The site on this target, a DUF2281 domain-containing protein, posed a mixed chemical problem. Its helices and an adjoining loop set aromatic and aliphatic side chains among many charged ones, mostly acidic, so a binder had to cover nonpolar surface without stranding charges away from water.

Target sequence: MKTVGIDKSEIINFLRLDLISEIQAIKKSLELFEKKYNKSFKEFEKEVLEGEEEFVKWDDYLEWRAYRDTYKDRMKDLKNLKDEKNIKVIIR

Starting antibody Fv: VH: EVQLLESGGGLVQPGGSLRLSCAASGFTFGTLFMGWVRQAPGKGLEWVSSIPGKSGFKYYADSVKGRFTISRDNSKNTLYLQMNSLRAEDTAVYYCAKTNFDLEGLPFAYWGQGTLVTVSS VL: DIQMTQSPSSLSASVGDRVTITCRASQYILKQLNWYQQKPGKAPKLLIYSASKLQSGVPSRFSGSGSGTDFTLTISSLQPEDFATYYCQQSLSSFRTFGQGTKVEIK

This is the structural model for those sequences.
Amino acid sequence: MKTVGIDKSEIINFLRLDLISEIQAIKKSLELFEKKYNKSFKEFEKEVLEGEEEFVKWDDYLEWRAYRDTYKDRMKDLKNLKDEKNIKVIIR
Amino acid sequence: EVQLLESGGGLVQPGGSLRLSCAASGFTFGTLFMGWVRQAPGKGLEWVSSIPGKSGFKYYADSVKGRFTISRDNSKNTLYLQMNSLRAEDTAVYYCAKTNFDLEGLPFAYWGQGTLVTVSS
Amino acid sequence: DIQMTQSPSSLSASVGDRVTITCRASQYILKQLNWYQQKPGKAPKLLIYSASKLQSGVPSRFSGSGSGTDFTLTISSLQPEDFATYYCQQSLSSFRTFGQGTKVEIK
């Protein structure tokens, strides 16, 4: 395999900008759910899981939960990119 | 330990009906999302129906909508699938499956052994 | 409907090989993608949930990656007990659709 000279900081900066864009899109989706239901996710989750008559909201609950989990994951990735000492570039 | 046991499969003629049962034991606190997944001989997995919570709201694949009815009796910890107007293409092993709310994405973490339904003249 | 497409449909491999299976969703599903293993005559078994999280009791040679529409299951060093059919499944919606499956056979 031939060696390709790529600056580590160029790779990190590209990944960081792409990640920030994705995080902002996810954050907008989270804000739309909070606006739609006028409550926090934790309040909404309690109502869905404890409510016996709230079948209409189940798919929104699944989607809102998915956006929350993905947001947390992407924020961890962003934190890790800010610490360049903890990043390895792996070429398979 | 959560265990799921299906029953009620068998041989039935086209146009006939069967009712499948899935007895659940070893409850996982707070997880009630259950469903049916089928597998025709030599084929892949096909999601059939889900009942996500206590509300009784029900979801069906297009292939079974109007013919199958999912229901649950929480006092007996049993999930049901009423299958009407059966067709040859409904021949499959039917699995009962359940999610685990502790797992992100609510995957089907628990599965029964399956019960065979054969629709043949 | 969110359609899930797996590739390849089947593959042959030897013990010790690195195996990679891909799954593509017809629309963006974030990381709401699960992987299951099924051996002949047995019920499916959950391997990986939320794209990359390993289910309890599953060997660390299994790993998952991806987000959005493109997902990958990797077995880093194939073992004899890994010859099975593997399915992806989206869990963004209550319509829990599966991919068509990938059969991994011994060479």
């Amino acid at each position: 395999m031939k060696t390709v000279g790529i600056d580590k900081s160029e790779i990190i900066n590209f990944l960081r900008l792409d990640l920030i864009s994705e995080i902002q899109a996810i954050k907008k989706s989270l804000e739309l759910f909070e606006k739609k239901y006028n409550k926090s996710f934790k309040e909404f989750e309690k109502e869905v899981l404890e409510g016996e008559e709230e079948f209409v909201k189940w798919d929104d609950y699944l989607e809102w939960r998915a956006y929350r989990d993905t947001y947390k994951d992407r924020m961890k990735d962003l934190k890790n990119l800010k610490d360049e000492k903890n990043i390895k570039v792996i070429i398979r | 330990e959560v265990q799921l046991l299906e029953s009620g499969g068998g041989l039935v003629q086209p146009g006939g009906s069967l009712r499948l049962s899935c007895a659940a034991s070893g409850f996982t606190f707070g997880t009630l999302f259950m469903g049916w997944v089928r597998q025709a001989p030599g084929k892949g997995l096909e999601w059939v129906s889900s009942i996500p919570g206590k509300s009784g709201f029900k979801y069906y694949a297009d292939s079974v909508k109007g013919r199958f009815t999912i229901s649950r009796d929480n006092s007996k910890n049993t999930l049901y699938l009423q299958m009407n107007s059966l067709r040859a293409e409904d021949t499959a092993v039917y699995y009962c499956a359940k999610t685990n709310f502790d797992l992100e994405g609510l995957p089907f973490a628990y599965w029964g052994q399956g019960t065979l339904v054969t629709v043949s003249s | 409907d969110i359609q899930m497409t797996q590739s390849p449909s089947s593959l042959s491999a030897s013990v010790g090989d690195r195996v990679t299976i891909t799954c593509r969703a017809s629309q963006y599903i974030l990381k709401q993608l699960n992987w299951y293993q099924q051996k002949p005559g047995k019920a499916p078994k959950l391997l990986i949930y939320s794209a990359s999280k390993l289910q309890s009791g599953v060997p660390s040679r299994f790993s998952g990656s991806g987000s959005g529409t493109d997902f990958t299951l990797t077995i880093s060093s194939l073992q004899p007990e890994d010859f099975a059919t593997y399915y992806c499944q989206q869990s963004l919606s209550s319509f829990r659709t599966f991919g068509q499956g990938t059969k991994v056979e011994i060479k």

HC and LC mark the binder's heavy and light chains, each numbered sequentially rather than by an antibody scheme. Every structure, and every gain, loss or tie, was computed rather than measured. Each variant was compared with the parent sequence, the best design up to that point.

## Variant 1

HC F33I + HC L106Q changed a CDR-H1 ring that rested on target W58 and a CDR-H3 leucine that lay against target R65. In this binder, the pair was predicted to reduce binding sharply, and no reliable complex emerged. Lost nonpolar contact was a plausible cause, though either edit could have been responsible.

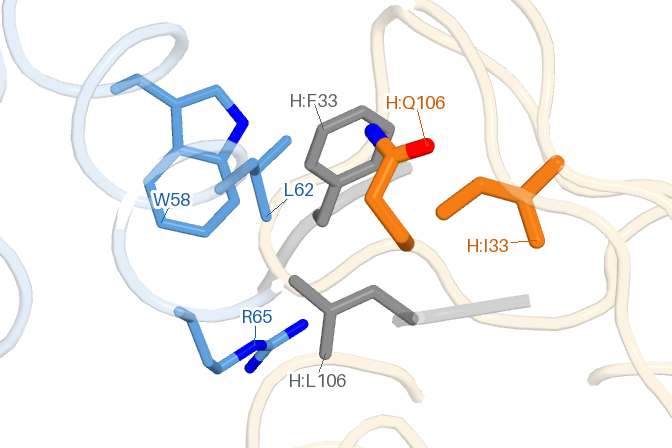
HC F33I + HC L106Q near target W58, L62 and R65, with old side chains in gray, new ones in orange and target residues in blue. The close-ups each come from a single predicted structure, whose polar contacts are dashed; only those that persist from model to model count as bonds in the text.

## Variant 2

HC K54R + HC S55G altered CDR-H2, where the lysine had no lasting contact and the serine grazed target E52 and E53. The binder carrying them was predicted to outperform the parent sequence, and both edits were carried forward.

HC R54 formed a salt bridge with target E53 and hydrogen bonds to the backbone of target V48, L49 and G51. The backbones of HC R54, G55 and G56 also bonded to target E53. HC P52 shifted from target W58 to E53, while HC F57 picked up target W58. Arginine's broad, donor-rich head probably suited the free carbonyls at the helix end, and glycine may have helped the loop curl around the glutamate.

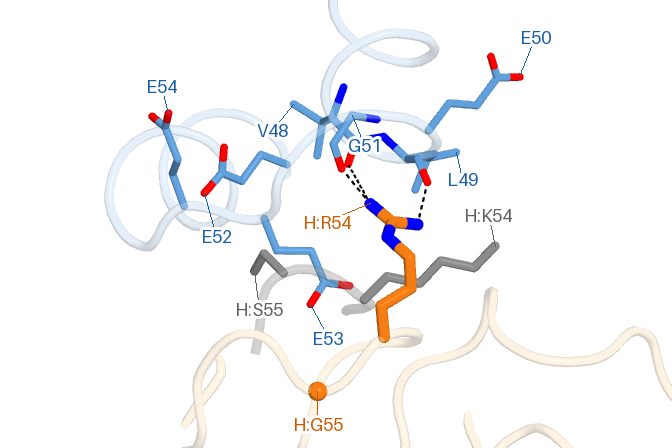
HC K54R + HC S55G beside the target stretch from V48 to E54.

## Variant 3

HC D102E lengthened a CDR-H3 acid that only brushed target R65. Per the model, it probably left recognition intact, and it was not kept. The glutamate remained just as marginal, although HC Y59 gained contact with target W58. The extra reach apparently bought no salt bridge.

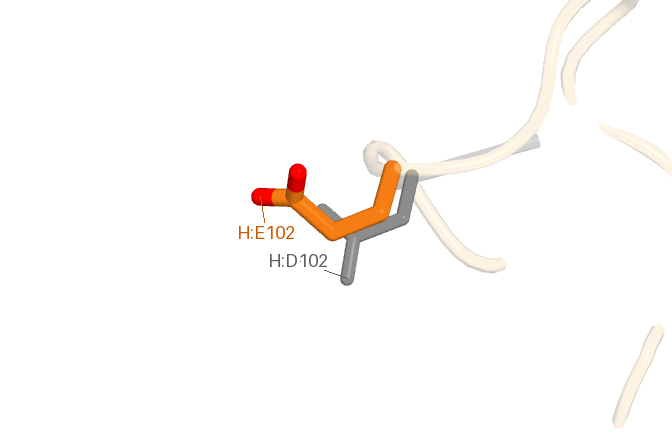
HC D102E, with no target residue near enough to be drawn.

## Variant 4

HC K58R + LC L92M replaced a lysine that skimmed target F55 and a leucine that skimmed target L62, E63 and A66. With these edits, engagement was expected to be preserved, and the parent sequence stayed. The arginine found no stable partner and the methionine kept the same faint contacts, consistent with conservative changes at lightly engaged positions.

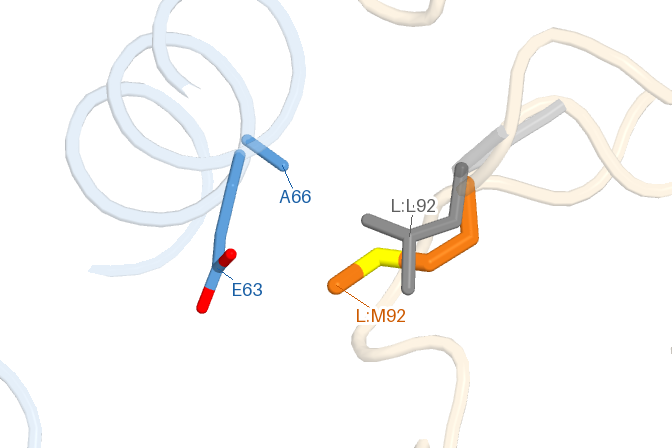
LC L92M near target E63 and A66.

## Variant 5

HC G56Y + HC F101D replaced a glycine whose backbone bonded to target E53 and a phenylalanine that covered target L49 and Y61 while its backbone bonded to target R65. With both included, the binder was predicted to fall far short of the parent sequence, and it could not be placed reliably. A carboxylate against a nonpolar patch was probably costly, and tyrosine may have crowded the CDR-H2 turn.

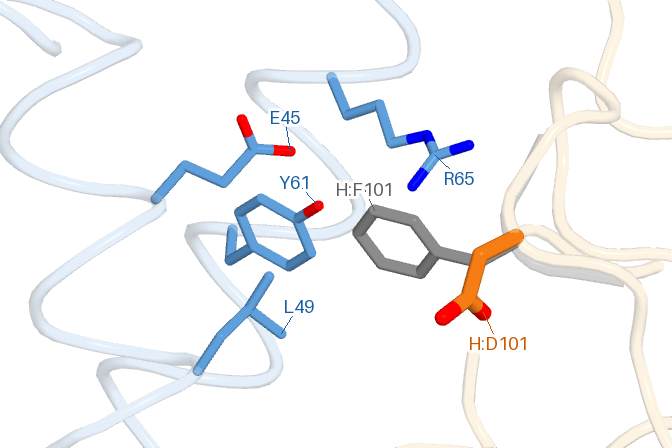
HC F101D laid onto the parent's pose, near target E45, L49, Y61 and R65.

## Variant 6

HC G55R + HC F101Q changed another glycine bonded to target E53, together with the same ring on target L49 and Y61. In this binder, the edits reduced predicted binding.

HC Q101 kept the backbone bond to target R65 but lost the nonpolar contacts. HC R55 bonded to the backbone of target G51 instead of to E53, while HC R54 lost its bonds to target L49 and G51. The arginines may have competed for the same carbonyls, and glutamine probably covered the patch poorly.

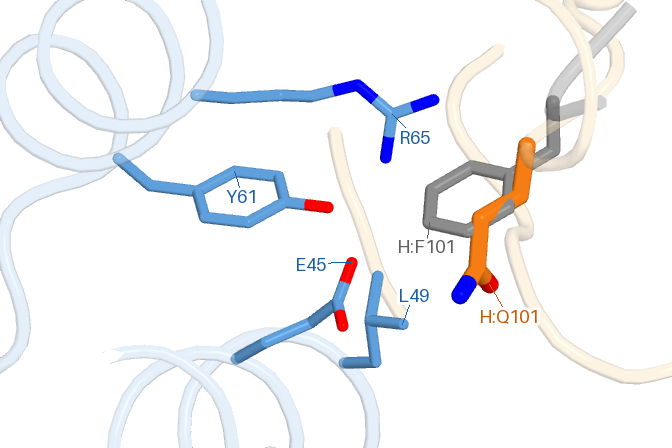
HC F101Q near target E45, L49, Y61 and R65.

## Variant 7

HC P52R + HC L103W replaced a proline set against target E53 and a leucine whose backbone bonded to target R65. The resulting binder was computed to underperform the parent sequence badly, with no trustworthy binding mode. Either bulkier side chain could have distorted a loop that relied on backbone hydrogen bonds.

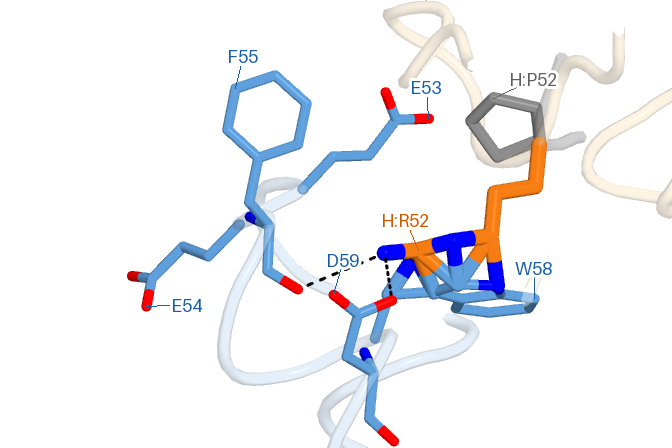
HC P52R near target E53, E54, F55, W58 and D59.

## Variant 8

HC F57L + LC K53R changed a ring spanning target E53, E54, F55 and W58, and a lysine salt-bridged to target D73. Per the model, the pair probably impaired recognition severely, leaving no dependable structure. Since arginine kept the charge, loss of the broad aromatic face seemed the likelier cause, but neither edit was tested alone.

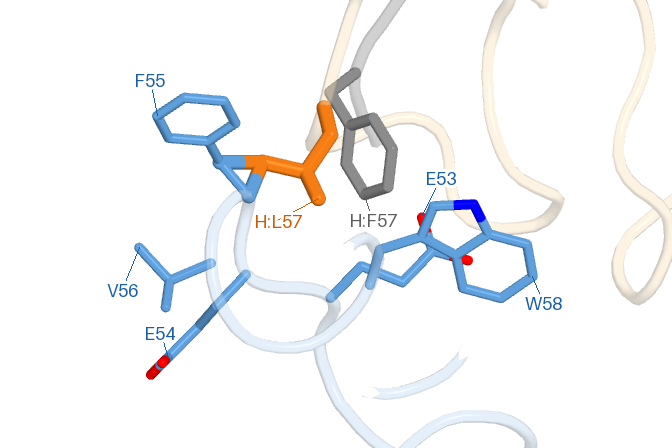
HC F57L near target E53, E54, F55 and W58.

## Variant 9

HC R54D + LC L92Y replaced the arginine that held target E53 and the nearby backbone, and the leucine at the fringe of target L62, E63 and A66. With these edits, engagement was expected to be greatly impaired, and no credible complex formed. Aspartate could not donate the arginine's hydrogen bonds and probably repelled target E53. The tyrosine's share was unknown.

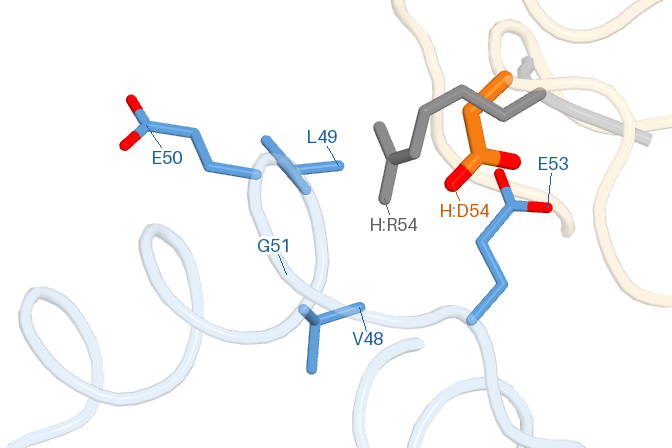
HC R54D laid onto the parent's pose, near target V48, L49, G51 and E53.

## Variant 10

LC K31R changed a CDR-L1 lysine that lay on target T70 and D73 and paired with the latter's charge. With it included, the binder was predicted to track the parent sequence closely, and the edit was dropped. The arginine kept the salt bridge but came near target R74. New hydrogen bonds, from LC Y28 to target E22 and LC S94 to target D59, may have been offset by that repulsion.

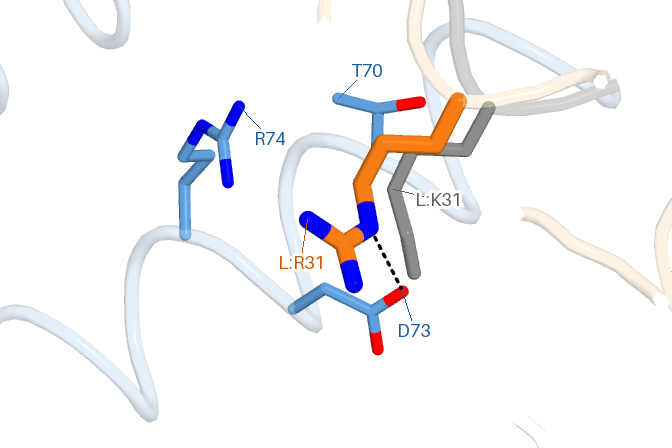
LC K31R near target T70, D73 and R74.

## Variant 11

HC R54Y + HC L103W replaced the arginine bonded to target V48, L49, G51 and E53, and the leucine backbone-bonded to target R65. In this binder, the pair cut predicted binding steeply, and the complex was too uncertain to read. Tyrosine probably could not rebuild the arginine's network. However, HC L103W had also been in variant 7 and remained a suspect.

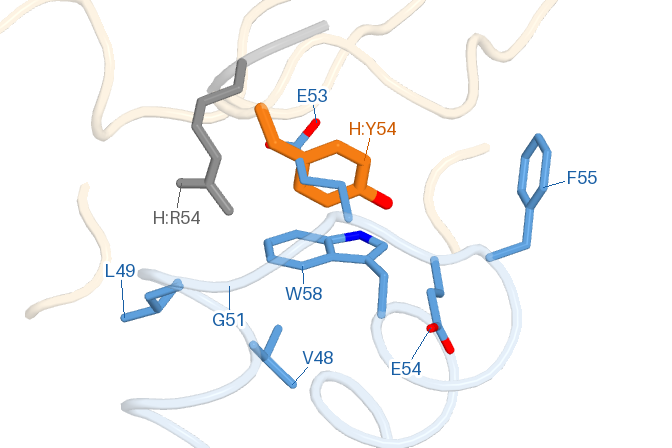
HC R54Y laid onto the parent's pose, near target V48, L49, G51 and E53.

## Variant 12

HC E104R + HC G105I changed a glutamate that touched target D69 and sat close to D73, and a glycine that grazed target D69. The binder carrying them was predicted to underperform the parent sequence.

Both new residues merely brushed target R65. The backbone bond from HC F101 to target R65 and the salt bridge from LC K53 to target D73 disappeared, although LC Y28 and LC S94 gained hydrogen bonds. The charge reversal yielded no new ion pair, and a rearranged CDR-H3 may have cost more than the relieved repulsion saved.

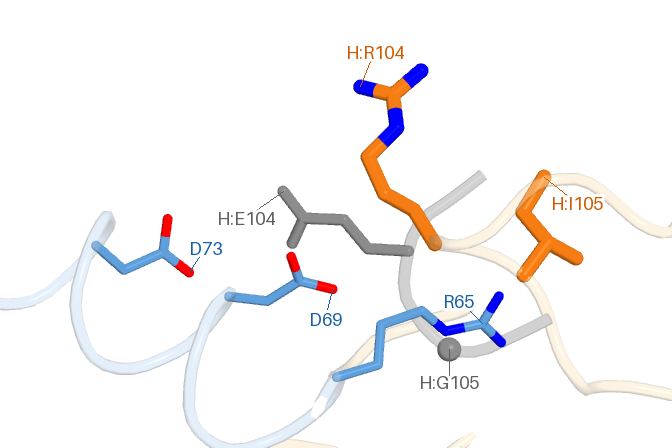
HC E104R + HC G105I near target R65, D69 and D73.

## Variant 13

HC G56N + LC L30Y replaced a glycine bonded to target E53 and a leucine seated on target A66 and Y67. Per the model, the pair probably weakened recognition drastically, and no convincing placement was found. Tyrosine may have been too large for the seat on the helix, though this variant alone could not separate the edits.

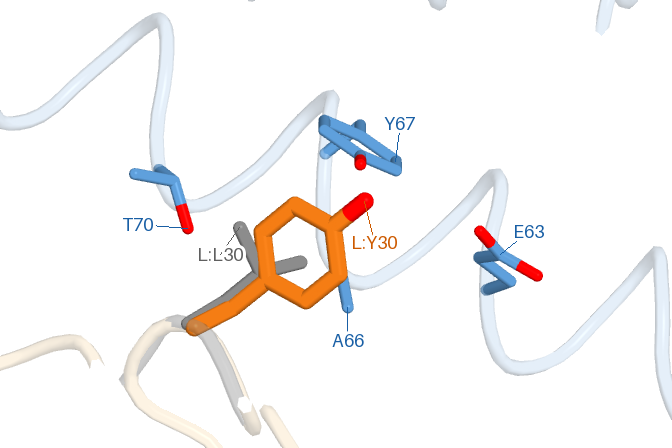
LC L30Y laid onto the parent's pose, near target E63, A66, Y67 and T70.

## Variant 14

HC G55Y + HC G56N replaced adjacent glycines whose backbones bonded to target E53. With these edits, engagement was expected to hold steady, and neither was kept. HC N56 retained its bond, HC Y55 only grazed target E53, and HC P52 moved back to target W58. Glycine thus appeared dispensable at both positions, which pointed to LC L30Y as the likelier problem in variant 13.

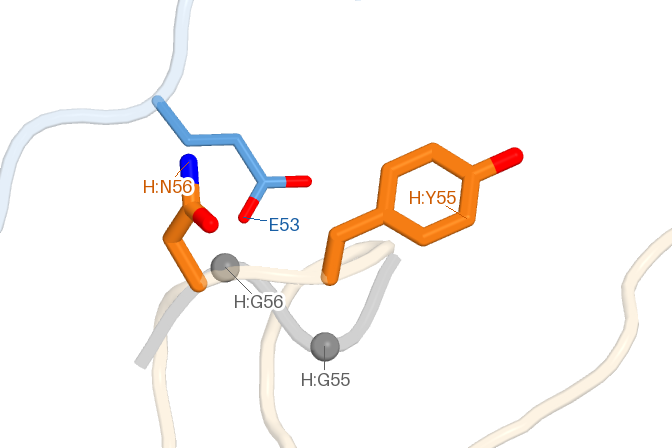
HC G55Y + HC G56N beside target E53.

## Variant 15

HC L106I moved the branch point of a side chain lying against target R65. With it included, the binder was predicted to outbind the parent sequence, and the edit was carried forward. The isoleucine stayed on target R65, while HC F101 gained contact with target W58 and LC Y28 bonded to target E22. Its own contacts did not explain the gain, but β-branching may have steadied CDR-H3.

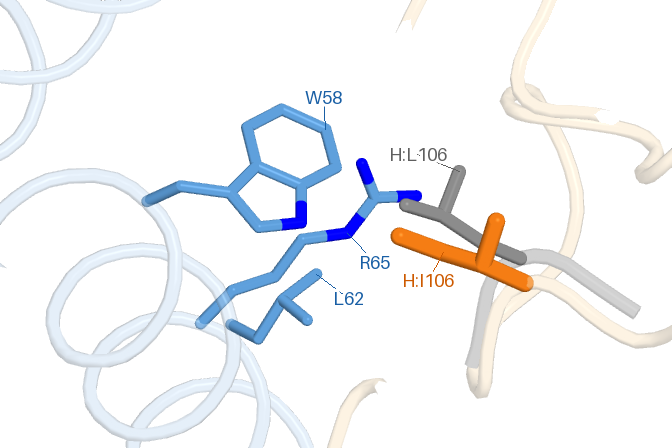
HC L106I near target W58, L62 and R65.

## Variant 16

HC F57N + HC D102W changed the ring on target E53, E54 and F55, and the acid at the edge of target R65. In this binder, the edits were computed to reduce binding heavily, with no interpretable complex. As in variant 8, losing the ring was a plausible cause, although the bulky tryptophan could have contributed.

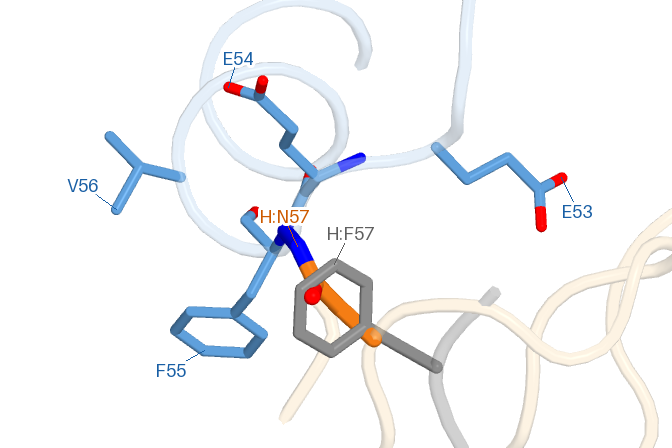
HC F57N near target E53, E54, F55 and V56.

## Variant 17

LC L92N replaced a CDR-L3 leucine that, in the current parent sequence, rested on target E63. The binder carrying it was predicted to bind less well than that parent. Asparagine lost the contact and only skimmed target A66. Given the tolerance of methionine in variant 4, the position seemed to prefer a medium-sized nonpolar side chain.

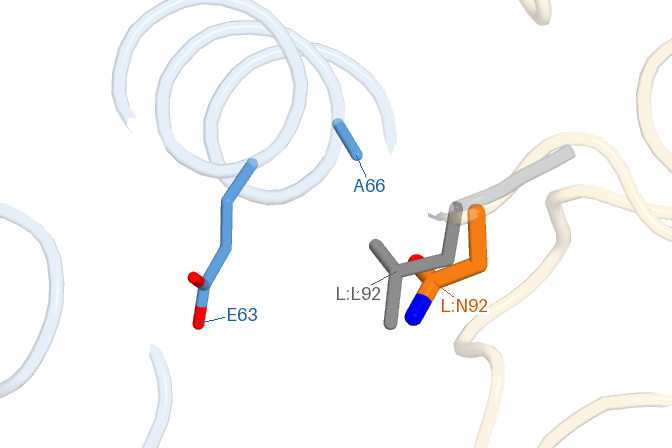
LC L92N near target E63 and A66.

## Variant 18

HC F101L + LC K31I changed a ring now lying on target W58 and Y61, and the lysine salt-bridged to target D73. Per the model, the pair probably enhanced recognition, and both edits were kept.

HC L101 settled on target L49 and retained the backbone bond to target R65, while LC I31 covered target D69, T70 and D73. Target D73 lost its salt bridges to LC K31 and LC K53, but was also no longer close to HC E104. Better nonpolar fit may have outweighed the exposed ion pairs, though neither edit could be credited alone.

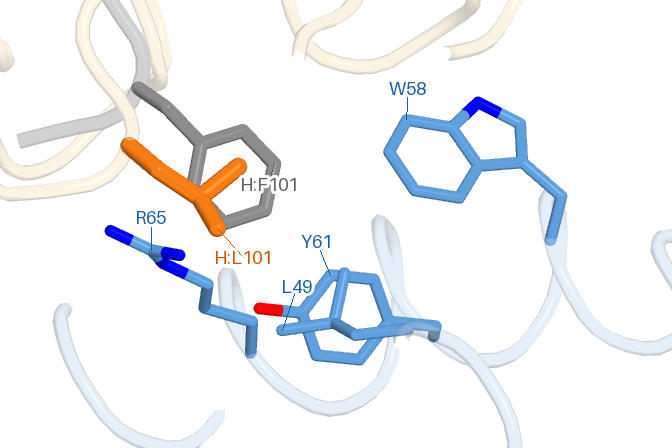
HC F101L near target L49, W58, Y61 and R65.

## The resulting design

Variant 18 was the best design overall, carrying HC K54R + HC S55G + HC F101L + HC L106I + LC K31I. It was predicted to bind far better than the starting Fv, with moderate confidence in the modelled interface.

Final sequence: VH: EVQLLESGGGLVQPGGSLRLSCAASGFTFGTLFMGWVRQAPGKGLEWVSSIPGRGGFKYYADSVKGRFTISRDNSKNTLYLQMNSLRAEDTAVYYCAKTNLDLEGIPFAYWGQGTLVTVSS VL: DIQMTQSPSSLSASVGDRVTITCRASQYILIQLNWYQQKPGKAPKLLIYSASKLQSGVPSRFSGSGSGTDFTLTISSLQPEDFATYYCQQSLSSFRTFGQGTKVEIK

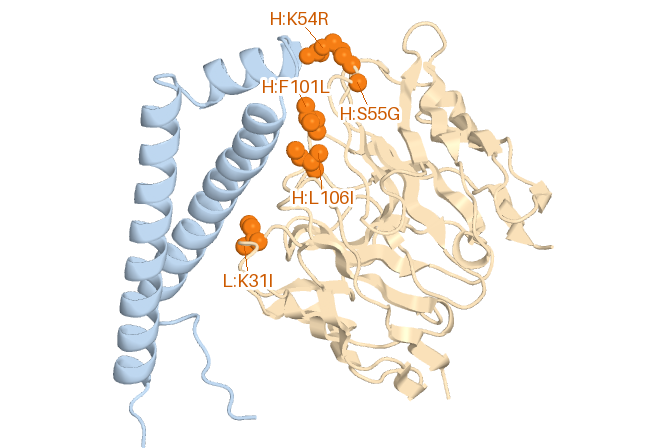
The whole final complex, with the target in pale blue, the binder in pale orange and side chains that differ from the start as orange spheres.

## What the target wanted

The predictions favored a CDR-H2 that surrounded target E53 with backbone hydrogen bonds, with arginine at HC 54 supplying a salt bridge and reaching the backbone of target L49 and G51. Aromatics at HC 33, 57 and 59 covered the surface around target F55 and W58. Glycines at HC 55 and 56 fitted but did not appear essential.

Along the helices, the predictions favored medium-sized nonpolar side chains: leucine at HC 101 on target L49, isoleucine at HC 106 on target R65, leucine at LC 30 on target A66 and Y67, isoleucine at LC 31 around target T70, and leucine or methionine at LC 92. The backbones of HC 101 and 103 held target R65.

The predictions disfavored polar residues at HC 101, HC 106 and LC 92, loss of HC R54 or of the rings at HC 33 and 57, and added bulk at HC 52, HC 103 and LC 30. Apart from LC L92N, these warnings rested on paired edits. Despite the acidic surface, extra positive charge was no general route to better predicted binding, and it accompanied a gain only at HC 54, where arginine took over from lysine and found both a carboxylate and backbone partners.